Student: The target is VacJ from Burkholderiales: MSDFPRFTINRHLIVLLPKQPVLDWIMRVDPMPPAGLTLEELRQEQDAFLVSDASLEGIEDAERWVHRRWKMFFELFVGNWYTDESWWPKNRTLKMFKEWFDVQYHSMVWDLAATVPIEHEDWE

The starting minibinder is: GKEEEIKMNKAILAMSEAMIKYIRKNIRELRREFVEAVDDAMDEIGGFSEEEKKKTLKQAHKEFNAAARRAVVYLIVMASRAKKMIEELEQ

Computed backbone of the complex, before any changes:
Amino acid sequence: MSDFPRFTINRHLIVLLPKQPVLDWIMRVDPMPPAGLTLEELRQEQDAFLVSDASLEGIEDAERWVHRRWKMFFELFVGNWYTDESWWPKNRTLKMFKEWFDVQYHSMVWDLAATVPIEHEDWE
Amino acid sequence: GKEEEIKMNKAILAMSEAMIKYIRKNIRELRREFVEAVDDAMDEIGGFSEEEKKKTLKQAHKEFNAAARRAVVYLIVMASRAKKMIEELEQ
């Protein structure tokens, strides 16, 4: 009873999972890429995004929400690999975004460290 | 020999996994320390406006994030390869 988690938070969780075109891009643009990198290994360590629980009503809605913001997500992802924009894929489109990424969605997020305040790191 | 190769790969696995865990546990502190070092360096050099410092610190965050991403992925590959080699040699 004393160890029972007491609440979830008012957030849903989204993760962008890279598909094969992302791996191909990394291996193509980087002169010294991690030799033998597999898609499975690439998918192991990805950013997680908290969104308002008022915004999303399931995986299809999460996909639409992300796709409406595809340009920001694409730039965030590739910039989190290489800051040199000349290395970024050219002529980016929504169609390309859908080919490069899967959207993972989780609607029940538990804060098991609720007594420790969430901090927002400001990097402006 | 085979036993020496197993021992070498176990050492690689231990170092790779330890570094991954260290980076994951300390990423916020490491990023903060790096950005503070850039800020201190700009003050020592002098001649930067507040706007220029803000822009440079924002760029430093981006540079750190990209470098950390690549480092973790490289270490994951090293660990995975070492683990696979140990399994093959111990069969």

Tutor: Every structure and binding outcome here comes from computed predictions, not measurements.

Student: What does p.Asp39Lys/p.Leu57Gly/p.His61Gly do to the binder?

Tutor: It scores level with the starting design, which remains the reference. In the second helix, His61 rests against the target's Trp123, whereas the glycines only graze it. The binder's Arg31 and Asn65 now meet that ring, and Lys39 hydrogen-bonds to the backbone of target Glu124, perhaps compensating.

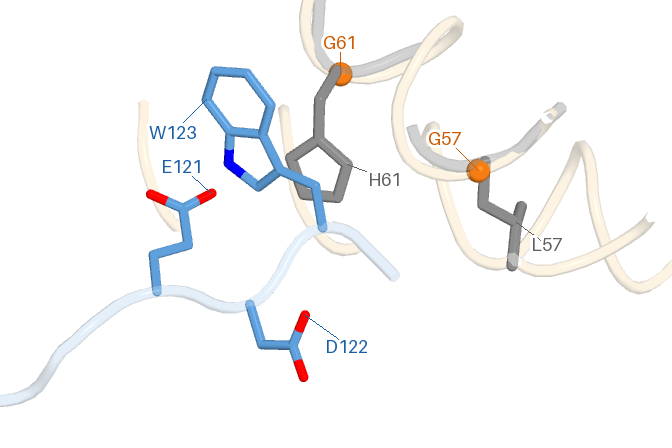
Replacements p.His61Gly and p.Leu57Gly near target Glu121, Asp122 and Trp123, with old side chains gray, new ones orange and target residues blue. In every panel, a dashed line is a polar contact in that particular model; the text counts only contacts that most of the models share.

Student: And p.Arg31Ile/p.Gln59Lys/p.Arg81Asn?

Tutor: This mutant scores below the reference. Arg31, in the first helix, forms a salt bridge with the target's Glu121, which uncharged isoleucine cannot do. The binder's Arg28 picks up that partner, but its Arg69 and Val72 lose contacts with target Glu45. Positions 59 and 81 have little contact before or after.

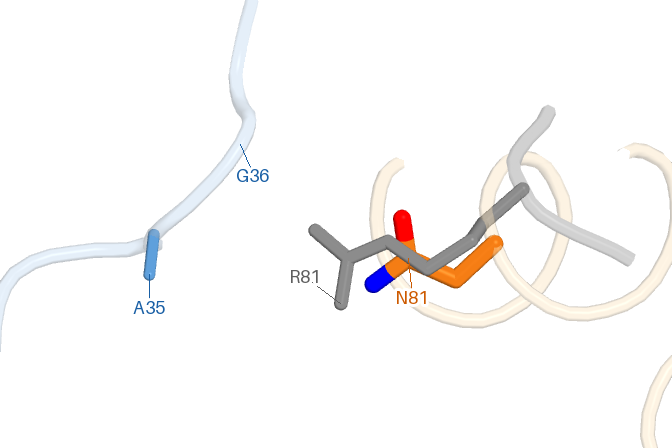
Replacement p.Arg81Asn beside target Ala35 and Gly36.

Student: How does p.Gln59Tyr/p.Val73Tyr/p.Ile76Asn fare?

Tutor: It is predicted to destabilize the complex greatly, leaving no reliable binding arrangement. In the reference, Val73 nestles against the target's Leu37 and Trp81, and Ile76 against its Glu41 and Gln44. Tyrosine may crowd the first site, while polar asparagine may cover the second poorly.

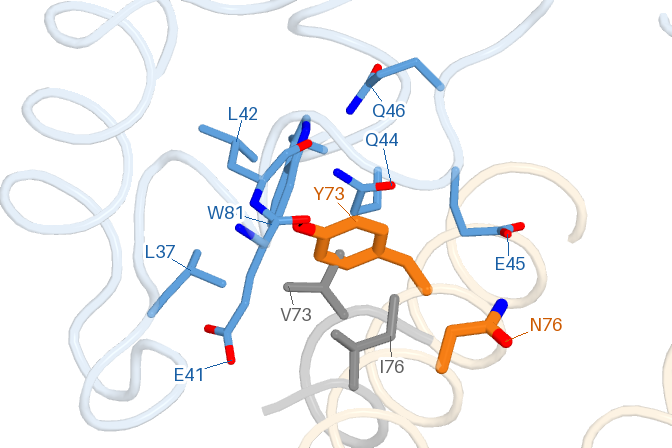
Replacements p.Val73Tyr and p.Ile76Asn amid target Leu37, Glu41, Leu42, Gln44, Glu45, Gln46 and Trp81.

Student: What about p.Arg24Ile/p.Gln59His/p.Ala66Leu?

Tutor: It scores far below the reference, and its placement is uncertain. Isoleucine cannot keep Arg24's salt bridge to target Glu45, and leucine adds bulk where Ala66 lies against target Trp81. Either could be costly.

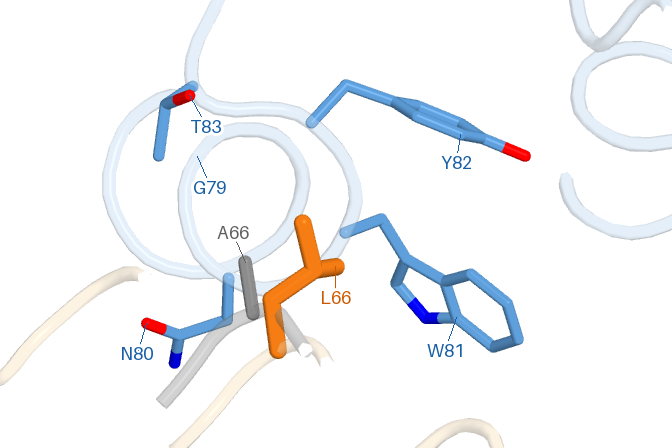
Replacement p.Ala66Leu by target Gly79, Asn80, Trp81, Tyr82 and Thr83.

Student: What happens with p.Arg28Lys/p.Arg31Lys/p.Ile76Tyr?

Tutor: The predicted effect is destabilizing. Lys31 keeps the bridge to target Glu121, but Lys28 loses Arg28's bridge to target Glu119, so charge alone may not suffice. Tyr76 merely brushes the target's Glu41, giving up isoleucine's fit against it and Gln44.

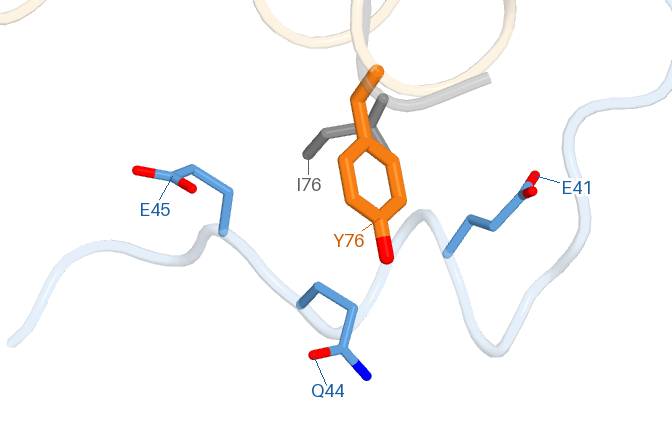
Replacement p.Ile76Tyr near target Glu41, Gln44 and Glu45.

Student: And p.Lys62Tyr/p.Ala66Leu/p.Arg81Leu?

Tutor: This falls far below the reference, with no dependable model of the complex. Lys62 normally leans on target Trp123, while Arg81 is peripheral. Leu66 appears again, suggesting limited room beside target Trp81, though it never comes alone.

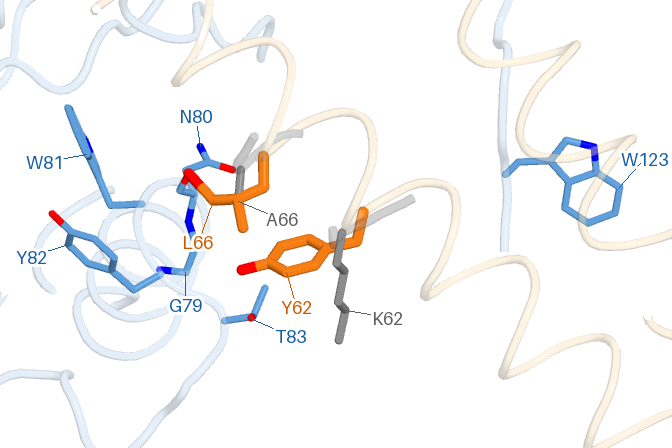
Replacements p.Ala66Leu and p.Lys62Tyr with target Gly79, Asn80, Trp81, Tyr82, Thr83 and Trp123.

Student: What comes of p.Arg31Lys/p.Gln59Ser/p.Arg69Ser?

Tutor: A large destabilization is predicted, and the binder finds no convincing position. In the reference, Arg69 pairs with the target's Asp47, hydrogen-bonds to its Glu45 backbone and lies against its Trp81. Serine lacks the necessary reach and charge, making it the likeliest cause.

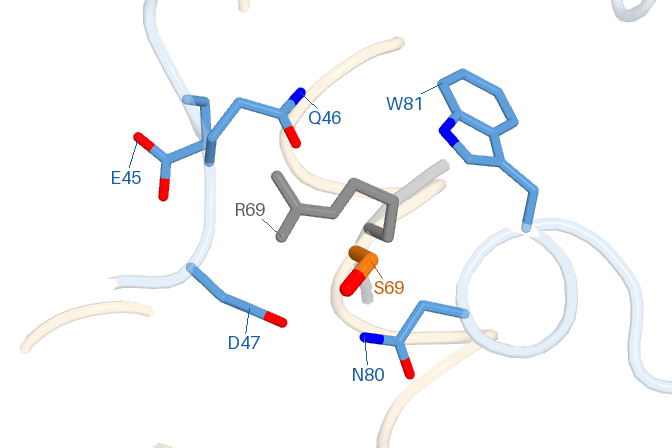
Replacement p.Arg69Ser among target Glu45, Gln46, Asp47, Asn80 and Trp81.

Student: How about p.Val77Trp/p.Ser80Asn/p.Arg81Pro?

Tutor: It scores about the same, so the reference stays. Trp77 extends valine's contact with target Leu37 to Pro34 and Ala35, hydrogen-bonding to the latter's backbone. Asn80 preserves serine's hydrogen bond to target Glu41. Pro81 makes no lasting contact and may strain the helix, possibly offsetting those gains.

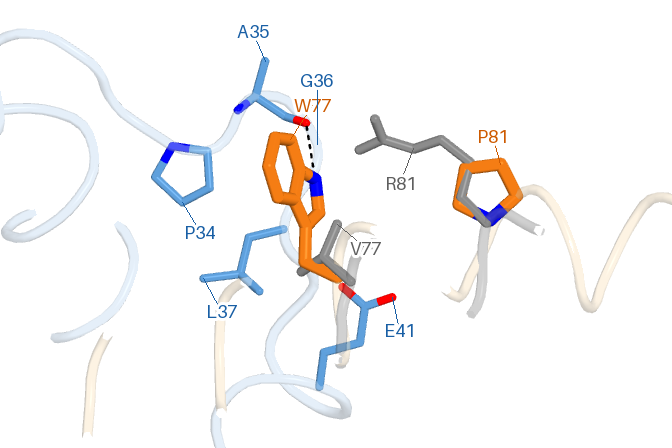
Replacements p.Val77Trp and p.Arg81Pro near target Pro34, Ala35, Gly36, Leu37 and Glu41.

Student: And p.Lys58Leu/p.Lys62His/p.Val73Leu?

Tutor: The mutant lands far below the reference, without a trustworthy placement. Both replaced lysines lie near target Trp123, and removing their charges may matter on this acidic target. Leucine may also overfill Val73's site between the target's Leu37 and Trp81.

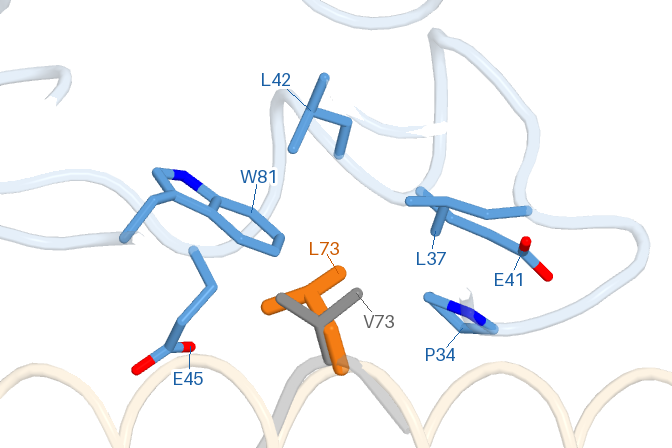
Replacement p.Val73Leu amid target Pro34, Leu37, Glu41, Leu42, Glu45 and Trp81.

Student: What does p.Lys62Ser/p.Glu63Ser/p.Arg69Tyr do?

Tutor: It is predicted to destabilize the complex severely, with the binding geometry unresolved. The serines shorten side chains that reach the target's Trp123 and Thr83. Tyrosine is large enough to touch target Trp81 but cannot reproduce Arg69's salt bridge to Asp47.

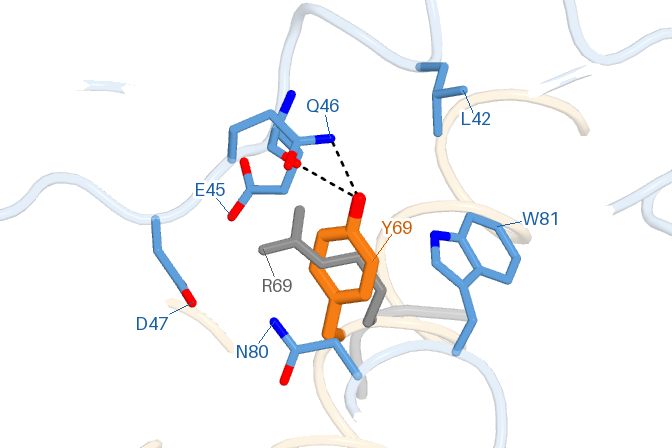
Replacement p.Arg69Tyr with target Leu42, Glu45, Gln46, Asp47, Asn80 and Trp81.

Student: What about p.Arg31Phe/p.His61Tyr/p.Asn65Asp?

Tutor: It scores far below the reference and yields no credible arrangement. Phe31 removes the charge that pairs with target Glu121, Tyr61 enlarges the ring beside target Trp123, and Asp65 adds negative charge near target Asn80. Their effects cannot be separated.

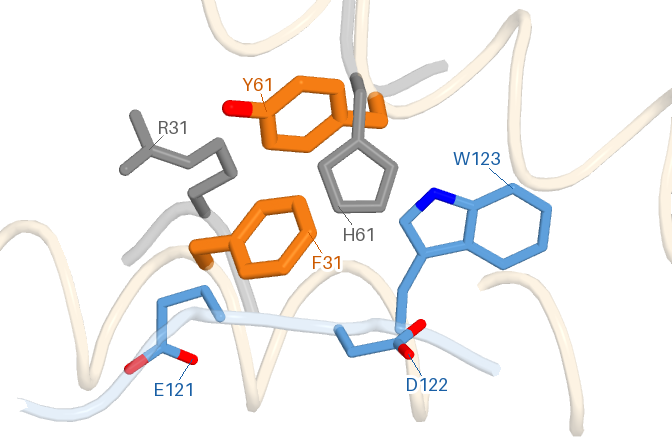
Replacements p.Arg31Phe and p.His61Tyr by target Glu121, Asp122 and Trp123.

Student: And p.Glu63Ser/p.Ala66Phe/p.Arg69Asn?

Tutor: The prediction is strong destabilization, again with unreliable docking. Glu63 normally hydrogen-bonds to target Thr83, which serine may not reach. Phe66 may crowd target Trp81, while Asn69 is too short and uncharged to do arginine's work.

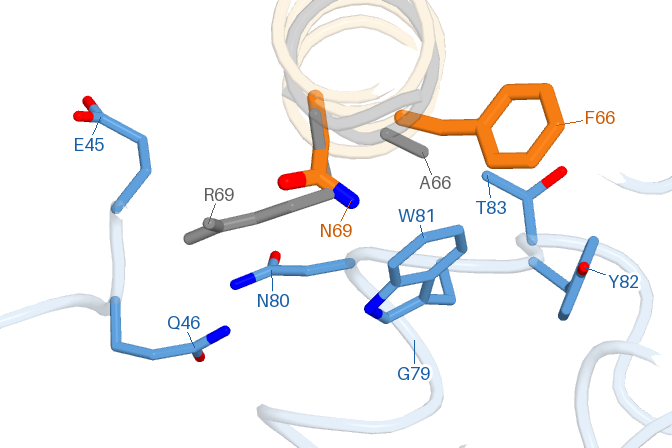
Replacements p.Ala66Phe and p.Arg69Asn near target Glu45, Gln46, Gly79, Asn80, Trp81, Tyr82 and Thr83.

Student: How does p.Ile27Arg/p.Asp39Lys/p.Val77Ala fare?

Tutor: It scores above the reference and takes its place, so all three replacements carry forward. Ile27 has no steady partner, whereas Arg27 bridges to target Glu45, a plausible source of the gain. The binder's Arg24 and Arg28 also add contacts with target Gln44 and Glu121, respectively. Lys39 makes no stable contact, and Ala77 touches target Leu37 more lightly than valine.

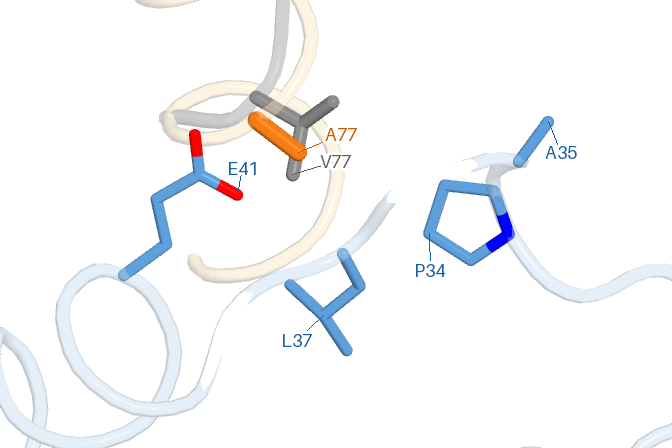
Replacement p.Val77Ala beside target Pro34, Ala35, Leu37 and Glu41.

Student: What does p.Ala41Glu/p.Ser80Asp/p.Lys84Glu do on that background?

Tutor: It is predicted to stabilize the complex and becomes the reference. The replacements' own contacts do not explain why. Asp80 trades serine's hydrogen bond to target Glu41 for a like-charge pairing, and binder positions 41 and 84 have no steady contact before or after. A shift in seating may help: the binder's Ala66 and Ala77 settle against target Asn80 and Leu37, and its Arg81 hydrogen-bonds to the backbone of target Gly36.

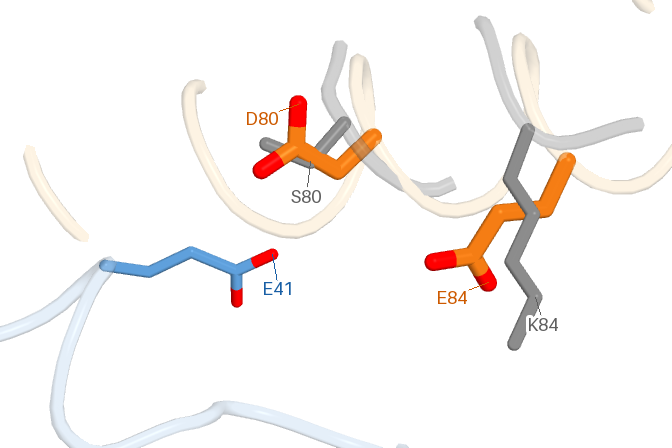
Replacements p.Ser80Asp and p.Lys84Glu with target Glu41.

Student: And p.Lys58Arg/p.Ile76Thr/p.Ala77Gly?

Tutor: This scores far below the new reference. Arg58 gains a salt bridge to target Glu124, but Thr76 loses isoleucine's contacts with target Glu41 and Gln44, and Gly77 loses alanine's with target Pro34 and Leu37. Lost packing probably outweighs the bridge, and glycine may also loosen the helix.

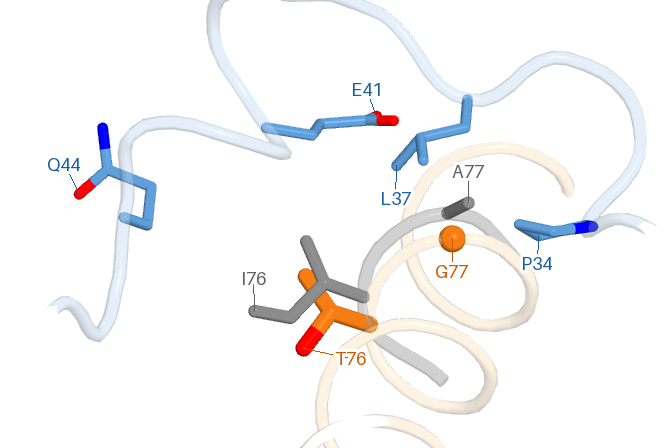
Replacements p.Ala77Gly and p.Ile76Thr near target Pro34, Leu37, Glu41 and Gln44.

Student: What about p.Arg27Lys/p.Arg31Glu/p.Glu63Tyr?

Tutor: It is predicted to destabilize the complex greatly. Lys27 drops the bridge to target Glu45, Glu31 drops the one to target Glu121, and Tyr63 only skims target Thr83. The binder's Arg28 and Arg32 pair with Glu121 instead, apparently without making up the loss.

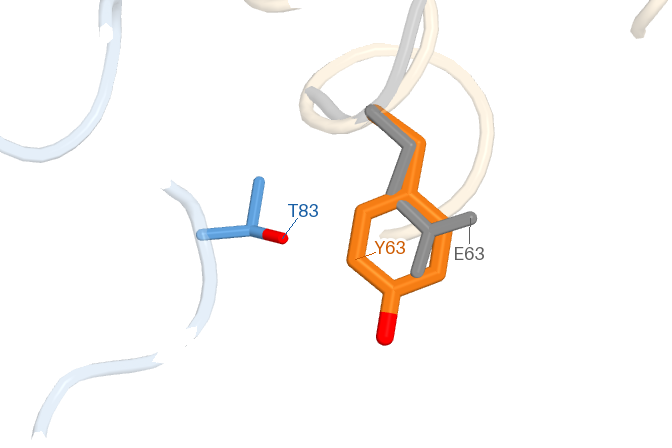
Replacement p.Glu63Tyr beside target Thr83.

Student: Which design is best overall?

Tutor: The one carrying p.Ile27Arg/p.Asp39Lys/p.Ala41Glu/p.Val77Ala/p.Ser80Asp/p.Lys84Glu. It scores far above the start, with a confidently predicted interface.

Its sequence is: GKEEEIKMNKAILAMSEAMIKYIRKNRRELRREFVEAVKDEMDEIGGFSEEEKKKTLKQAHKEFNAAARRAVVYLIAMADRAKEMIEELEQ

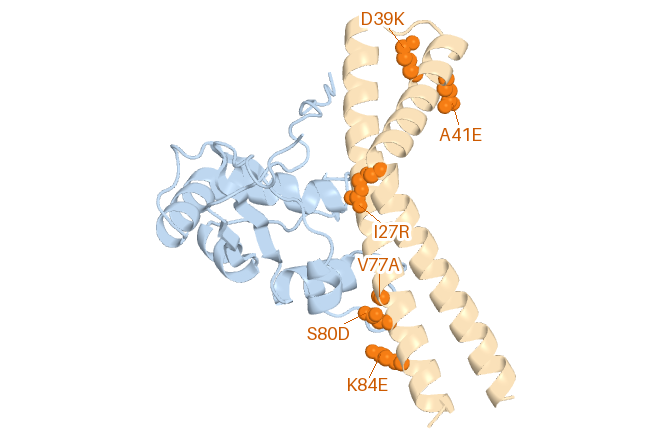
The final complex, with the target pale blue, the binder pale orange and side chains that differ from the start as orange spheres.

Student: So what does this target want from a binder?

Tutor: The predictions favor arginines facing its acidic residues: binder positions 24 and 27 toward Glu45, 28 toward Glu119, 31 toward Glu121 and 69 toward Asp47.

They also favor a close fit around the target's Trp81, made by the binder's small Ala66 and Val73 together with Arg69, Arg70 and Tyr74. Binder Ile76 covers target Glu41 and Gln44, while Ala77 meets target Pro34 and Leu37. At the edges, binder His61 and Asn65 rest on target Trp123, Glu63 touches target Thr83, and Arg81 pairs with target Glu41. Positions 77 and 80 appear to accept some variety.

The predictions argue against enlarging binder positions 66 or 73, replacing Arg69 or Ile76, putting glycine at 77, or exchanging the first helix's interface arginines, even for lysine. Because every mutant combines replacements, these preferences are inferred from patterns.